The target is a beta-hydroxyacyl-ACP dehydratase from Actinomycetes.

Target sequence: MNRGYAHLLALLPVRHPMVLVDRITALDPGHAIETAKAVTGGEPCYGGLAAGLPEDRYAYPRSLVLESFGQSAALLWLDGRSNGDDDDAVPMVGKLRDCRFAGAAFPGDVIRHFVRLDRVAEDNAFLSGESRVGDRVLLTVGTLIAVARPASVVRSG

Starting minibinder, 85 residues: GKEETIQILINAVTLALETGNDENIRQLFGALILELAIAKNSDDEDDDEEVIDIDFEKIADEQIKYLDENFPKDQADRVKKVYGL

A model of the two together, with the target as the first chain:
């Protein structure tokens, strides 16, 4: 219900300037989440771009749309796991399947992510969903397979 | 174009490295890998859509080479350490 920015930061392992979700706008614990990401001209991804380029050159990178979707998926999964894990396992994207990109977001747009938790099997979560600006679909994800790893993982090599 | 987006992501990985946060680094390098995969795919006009399947648990020699060529050695080594290389 009142899952503000402080709650979002308590769940996510990333920090400034890599927090790519601004608000949780709806949450059905263990089932689905809606989030919002405002695209602004002040973001690090726009550092170093020259002025005066054609407008399409200022599109928010599609890979970052997907990362923002992935953080939204992490929020959904972490909210459902908030009890009892000693190491506070960190979700990592293991695989993406049937990921489709369309359109683009630009500075001034608000990206909305809609993520469902379809299944959990042991250390794996299977999520799906889409990202939009208004009625325009930017991204659909058929399957995101997330793997939980301890936050303090020591290199195994 | 694609080159500007890739440069943006190289810069973002550099910023993530400055934070010292392993998850920032992993996330942004993952985004860079994805962007490189998309760029390679879009040279093929045969595809109707940009449908992407990616296995992030594997790092190809090509991606390691890209890391070594586009980042100073200390930064490249730091990213490799995050991935257990």
């Amino acid at each position: 219900m009142n899952r503000g920015y402080a709650h979002l930061l308590a769940l996510l392992p990333v920090r400034h300037p890599m927090v790519l979700v601004d608000r949780i706008t709806a949450l059905d614990p263990g089932h689905a989440i809606e989030t919002a990401k405002a695209v602004t001209g002040g973001e690090p991804c726009y550092g170093g771009l020259a002025a005066g380029l054609p407008e399409d050159r200022y599109a928010y990178p599609r890979s970052l749309v997907l990362e923002s979707f992935g953080q939204s998926a992490a929020l959904l999964w972490l909210d459902g796991r908030s009890n009892g894990d000693d190491d506070d396992a960190v979700p990592m994207v293991g695989k993406l399947r049937d990921c489709r990109f369309a359109g683009a977001a630009f500075p001034g747009d608000v990206i909305r992510h809609f993520v469902r938790l379809d299944r959990v099997a042991e250390d794996n979560a299977f999520l799906s969903g889409e990202s939009r600006v208004g009625d325009r679909v930017l991204l659909t994800v058929g399957t995101l397979i997330a793997v939980a790893r301890p936050a303090s993982v020591v290199r195994s090599g | 174009g694609k080159e500007e987006t890739i440069q943006i992501l190289i810069n973002a990985v550099t910023l993530a490295l400055e934070t010292g946060n392993d998850e920032n680094i992993r996330q942004l390098f993952g985004a860079l890998i994805l962007e490189l995969a998309i760029a390679k795919n879009s040279d093929d006009e045969d595809d109707d859509e940009e449908v992407i399947d990616i296995d992030f648990e594997k790092i190809a020699d090509e991606q390691i080479k890209y890391l070594d060529e586009n980042f100073p050695k200390d930064q490249a080594d730091r990213v490799k350490k995050v991935y257990g290389l």

Every structure and binding outcome here comes from a computed prediction, not a measurement.

The first round makes the binder substitution Ile38→Phe in helix 2, where isoleucine rests against the target's Phe101. The predicted effect on binding is neutral. The ring keeps that contact and also reaches target Arg62, so there seems to be room for extra bulk but little reward. The starting design remains the current lead.

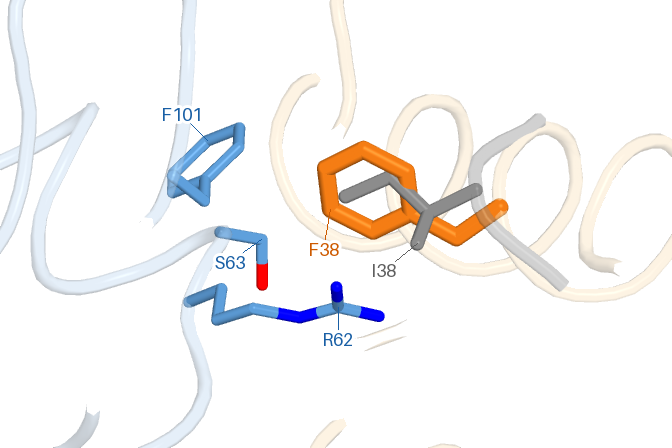
Ile38→Phe beside target Arg62, Ser63 and Phe101, with the old side chain gray, the new one orange and target residues blue. In every panel, a dashed line is a polar contact in that particular model; a bond that most other predictions lack is treated as absent in the text.

Next, Asn21→Leu changes a binder loop residue that only grazes the target's Arg15. The modelled interaction keeps the strength of the current lead. Leucine sits more firmly against Arg15, but binder Ala31 loses its backbone hydrogen bond to target Ser63, and the two changes may offset each other. Asn21 stays.

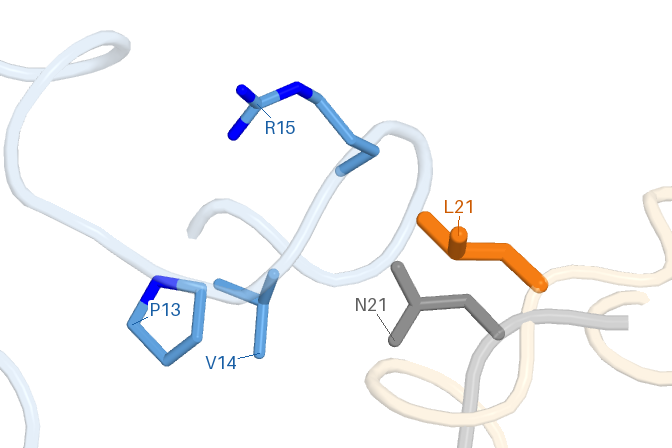
Asn21→Leu near target Pro13, Val14 and Arg15.

Val51→Phe alters a position on the binder's strand that has no consistent contact with the target. This variant is predicted to bind about as tightly as the current lead. The ring meets target Asp98 and Arg100, charged neighbors that probably offer little hydrophobic burial. Valine is retained.

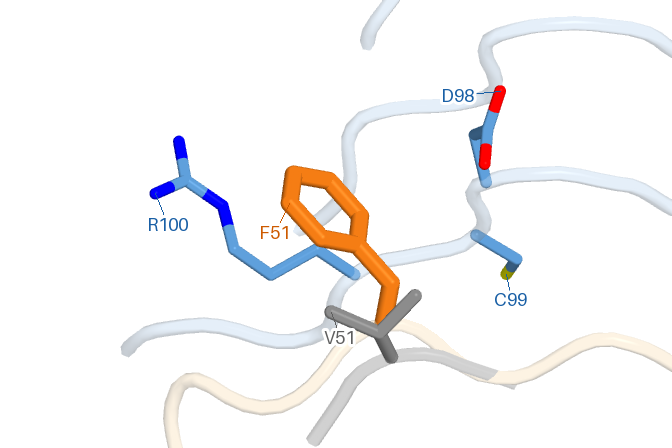
Val51→Phe alongside target Asp98, Cys99 and Arg100.

In the binder's helix 4, Tyr83→Thr replaces a ring that just brushes the target's Arg155. Swap it in and the design is predicted to be a far stronger binder. Threonine itself only skims target Met92, so its own contacts do not explain the gain.

Elsewhere, the backbone hydrogen bond of binder Ala31 moves from target Ser63 to Glu67. Binder Ile38 and Ile52 pick up target Arg62 and Phe101, respectively, while helix 1 gives up some packing. The smaller residue may let the binder settle differently. This variant becomes the current lead.

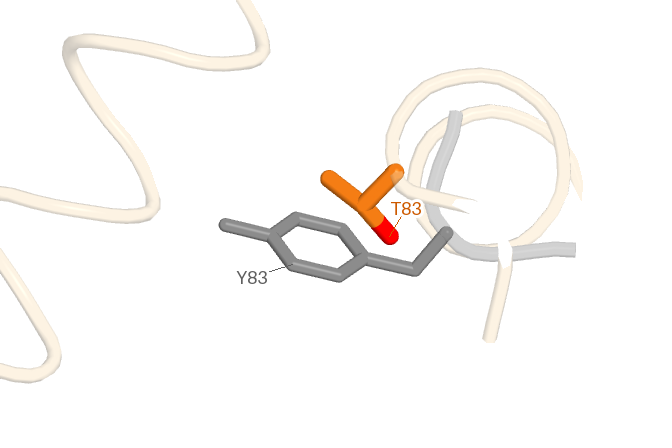
Tyr83→Thr, with no target residue near enough to be drawn.

Asn24→Tyr comes next, in helix 2. The binder's asparagine hydrogen-bonds to the backbone of target Arg15 and His16 and leans on Met18. The predicted effect is strongly unfavorable for binding. Tyrosine still touches Met18, but those hydrogen bonds vanish, as does binder Ala31's hold on target Glu67. A short amide seems to fit this target loop in a way the long ring cannot, and Asn24 stays.

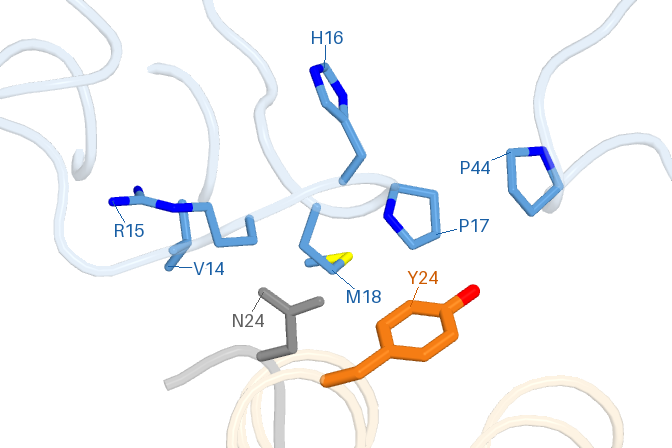
Asn24→Tyr with the target loop from Val14 to Met18, plus Pro44.

The following round pairs Asn24→Val with Ile54→Ala. Alongside that same loop-binding asparagine, it changes a binder strand residue whose backbone pairs with target Leu96. The computed interaction loses a great deal of strength against the current lead, and the pair is dropped.

No reliable bound arrangement emerges, so there are no new contacts to read. Valine's side chain cannot hydrogen-bond, which would fit the tyrosine result, but the smaller residue at position 54 could also contribute.

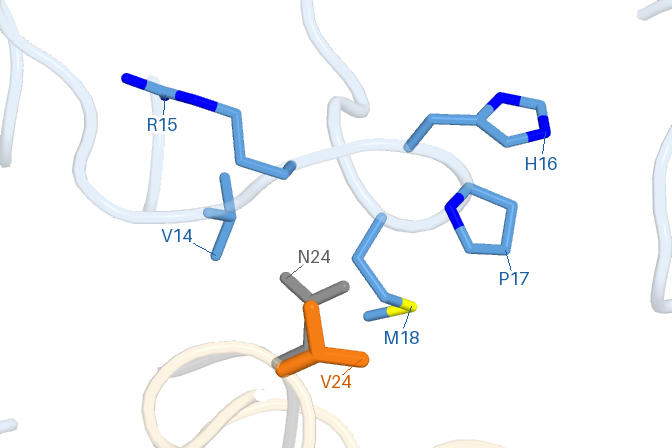
Asn24→Val, overlaid on the current lead's pose, near target Val14 through Met18.

Glu35→Leu changes a helix 2 residue that hydrogen-bonds to both the backbone and the side chain of target Ser63. The variant is expected to bind less tightly than the current lead and is set aside. Leucine touches Ser63 without either bond, and binder Glu23, Asn24 and Ala31 lose contacts too. In this design, glutamate may help seat the whole helix.

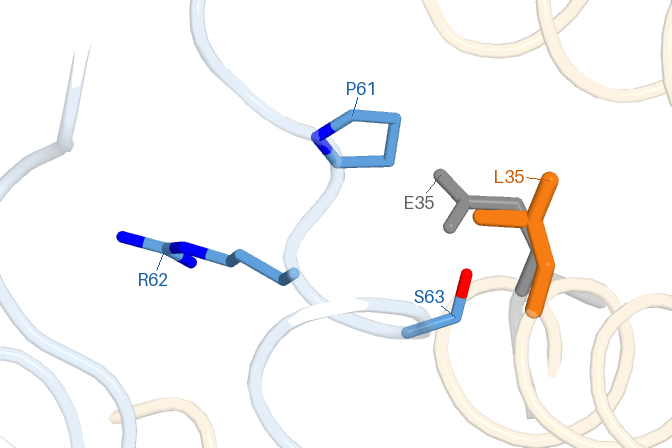
Glu35→Leu facing target Pro61, Arg62 and Ser63.

Glu35→His puts a polar ring in place of the same Ser63-bonded glutamate. With this swap, the design ends up a weaker binder in the prediction. Histidine bonds to the side chain of target Ser63 but misses its backbone, and the same helix 2 contacts slip as with leucine. Added packing along the binder's strand apparently does not compensate, so Glu35 remains.

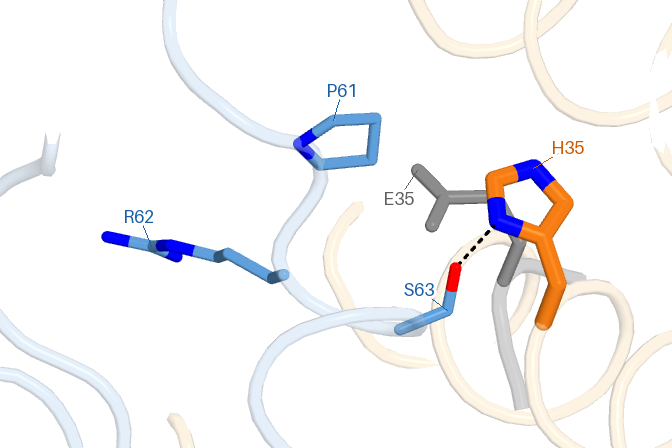
Glu35→His facing target Pro61, Arg62 and Ser63.

Over in binder helix 1, Ala12→Leu enlarges a residue with no stable target contact. The predicted effect is strongly favorable for binding. Leucine reaches the target's Pro44 and Cys45, and binder Val51 gains contact with target Asp98. The longer side chain probably covers a nonpolar patch that alanine was too short to reach. Leu12 joins Thr83 in the current lead.

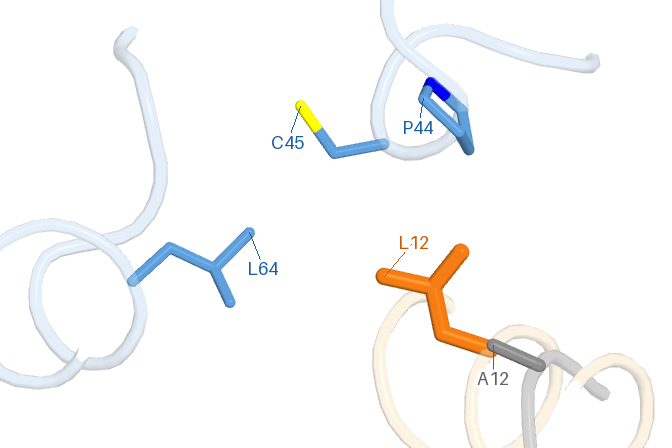
Ala12→Leu near target Pro44, Cys45 and Leu64.

On this background, Glu35→Tyr again replaces the glutamate that hydrogen-bonds to target Ser63. The modelled interaction holds the strength of the current lead. Tyrosine hardly meets Ser63, but binder Leu9 gains target Leu64, and binder Leu15 gains target Pro17 and Pro44.

That helix 1 packing may make up for the missing bonds. Because Leu12 is now present, the tolerance could come from the background as well as from tyrosine. Glu35 is kept.

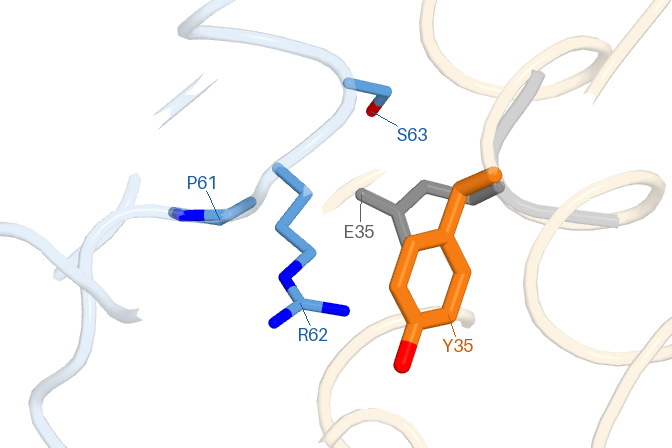
Glu35→Tyr facing target Pro61, Arg62 and Ser63.

Gln27→Ala trims a helix 2 side chain that lies against target Val14 and hydrogen-bonds to Gln71. The variant is predicted to bind about as tightly as the current lead. Alanine makes only glancing contact with target Val14, Met18 and Glu67, while binder Ile52 gains a backbone hydrogen bond with target Asp98. The Gln71 bond appears dispensable or compensated, and the current lead is unchanged.

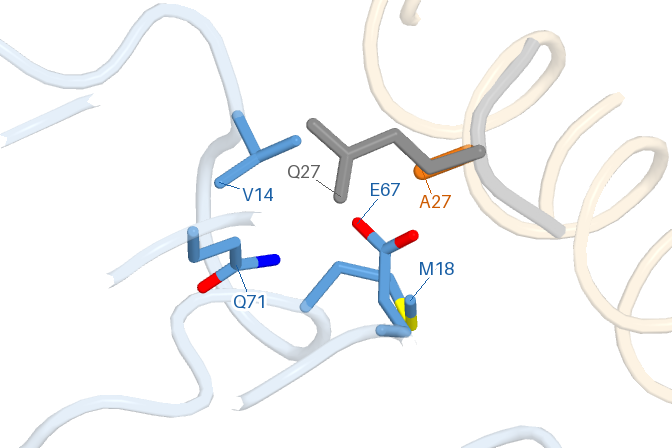
Gln27→Ala among target Val14, Met18, Glu67 and Gln71.

Leu9→Phe changes a helix 1 residue that rests on the target's Pro61. Swap it in and predicted binding is much like that of the current lead. The ring adds target Leu64, but binder Thr5 loses Pro61 and binder Leu12 loses target Cys45. This looks like an even trade, and Leu9 stays.

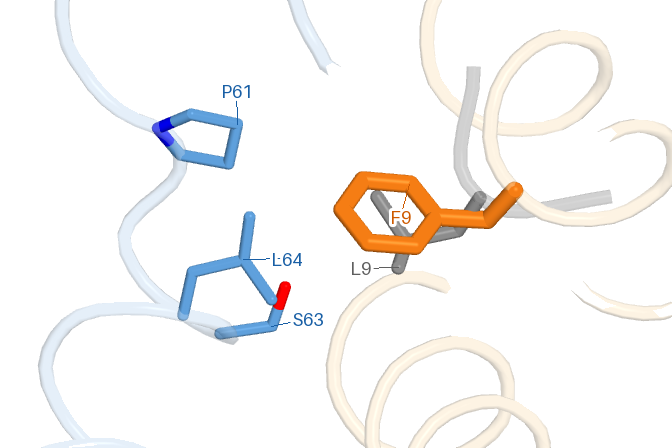
Leu9→Phe beside target Pro61, Ser63 and Leu64.

Glu49→Lys and Ile54→Pro arrive together. In the current lead, the binder's loop residue Glu49 has no lasting target contact, while Ile54 pairs backbone to backbone with target Leu96. The predicted effect is strongly unfavorable, and neither is kept.

Lys49 grazes target Phe101, and Pro54 retains a backbone bond with Leu96 and nestles against it, so the contacts do not explain the loss. Proline lacks an amide hydrogen and generally suits strands poorly, but the charge reversal could matter too.

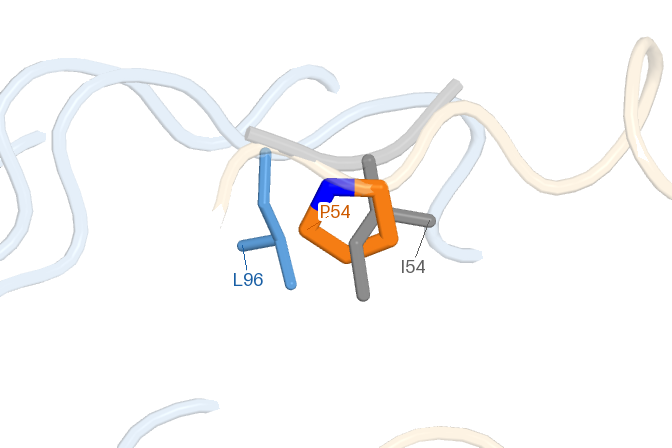
Ile54→Pro next to target Leu96.

Phe56→Tyr adds a hydroxyl in binder helix 3, where phenylalanine contacts target Val93 and Leu96 and shares a backbone hydrogen bond with Gly94. The computed interaction is about as strong as the current lead's. Tyrosine preserves all these contacts, suggesting that the ring and backbone do the work. Phe56 remains.

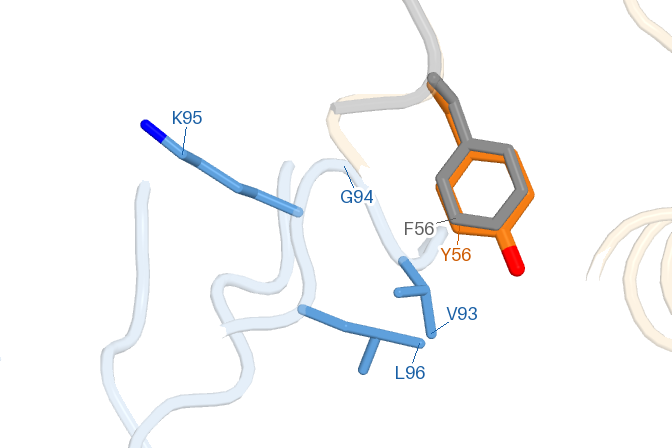
Phe56→Tyr along target Val93, Gly94, Lys95 and Leu96.

Leu34→Ile is then combined with Glu50→Val. The binder's Leu34, in helix 2, touches target Ser63 and Leu66, while its strand residue Glu50 only brushes target Cys99 and Arg100. This variant is predicted to bind more tightly than the current lead, and both substitutions are carried forward.

Ile34 keeps the old contacts and adds target Leu96, Val50 forms a backbone hydrogen bond with target Phe101, and binder Asp48 gains one to target Arg62. Valine's preference for strands may steady the pairing, and isoleucine may fit more snugly, but their contributions cannot be separated.

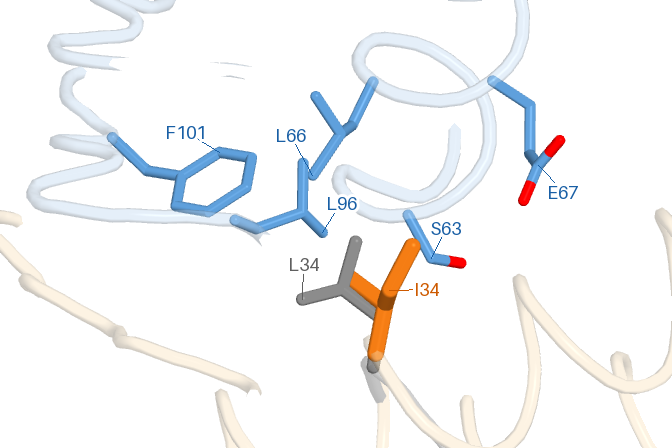
Leu34→Ile among target Ser63, Leu66, Glu67, Leu96 and Phe101.

The best design of the series carries Ala12→Leu, Leu34→Ile, Glu50→Val and Tyr83→Thr. It has a confidently modelled interface and ranks far above the start in predicted binding.

Final sequence: GKEETIQILINLVTLALETGNDENIRQLFGALIIELAIAKNSDDEDDDEVVIDIDFEKIADEQIKYLDENFPKDQADRVKKVTGL

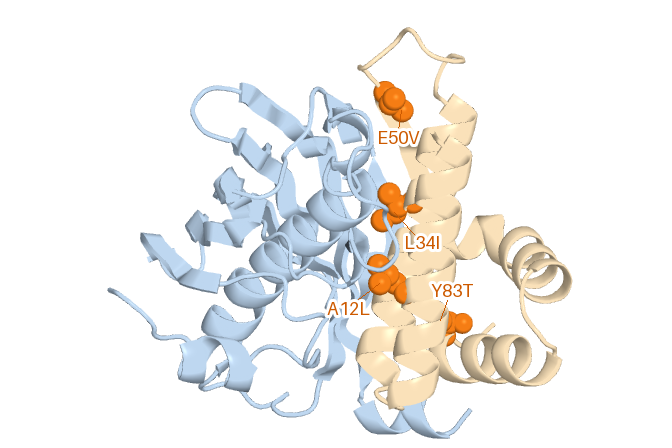
The final complex, with the target pale blue, the binder pale orange and side chains that differ from the start as orange spheres.

For this target, the predictions favor a binder that combines nonpolar packing, well-placed hydrogen bonds and strand pairing. On helix 1, that means a hydrophobic side chain such as leucine at position 12, long enough to reach target Pro44 and Cys45. On helix 2, it means asparagine at 24 for the backbone of target Arg15 and glutamate at 35 for target Ser63, although tyrosine is tolerated at 35 in a design with Leu12. Nonpolar residues at binder positions 34 and 38 cover target Leu66, Leu96 and Phe101.

The favored binder strand, from Val50 to Ile54, pairs with the target's backbone between Leu96 and Phe101, followed by an aromatic ring at binder position 56. Ile34 and Val50 are supported only as a pair, and threonine is strongly preferred to tyrosine at 83 despite little direct contact.

The predictions argue against tyrosine at 24, leucine or histidine at 35 (both tried only with Ala12), and both double substitutions that replace Ile54. Larger rings at 9, 38 or 51 add contacts without improving predicted binding.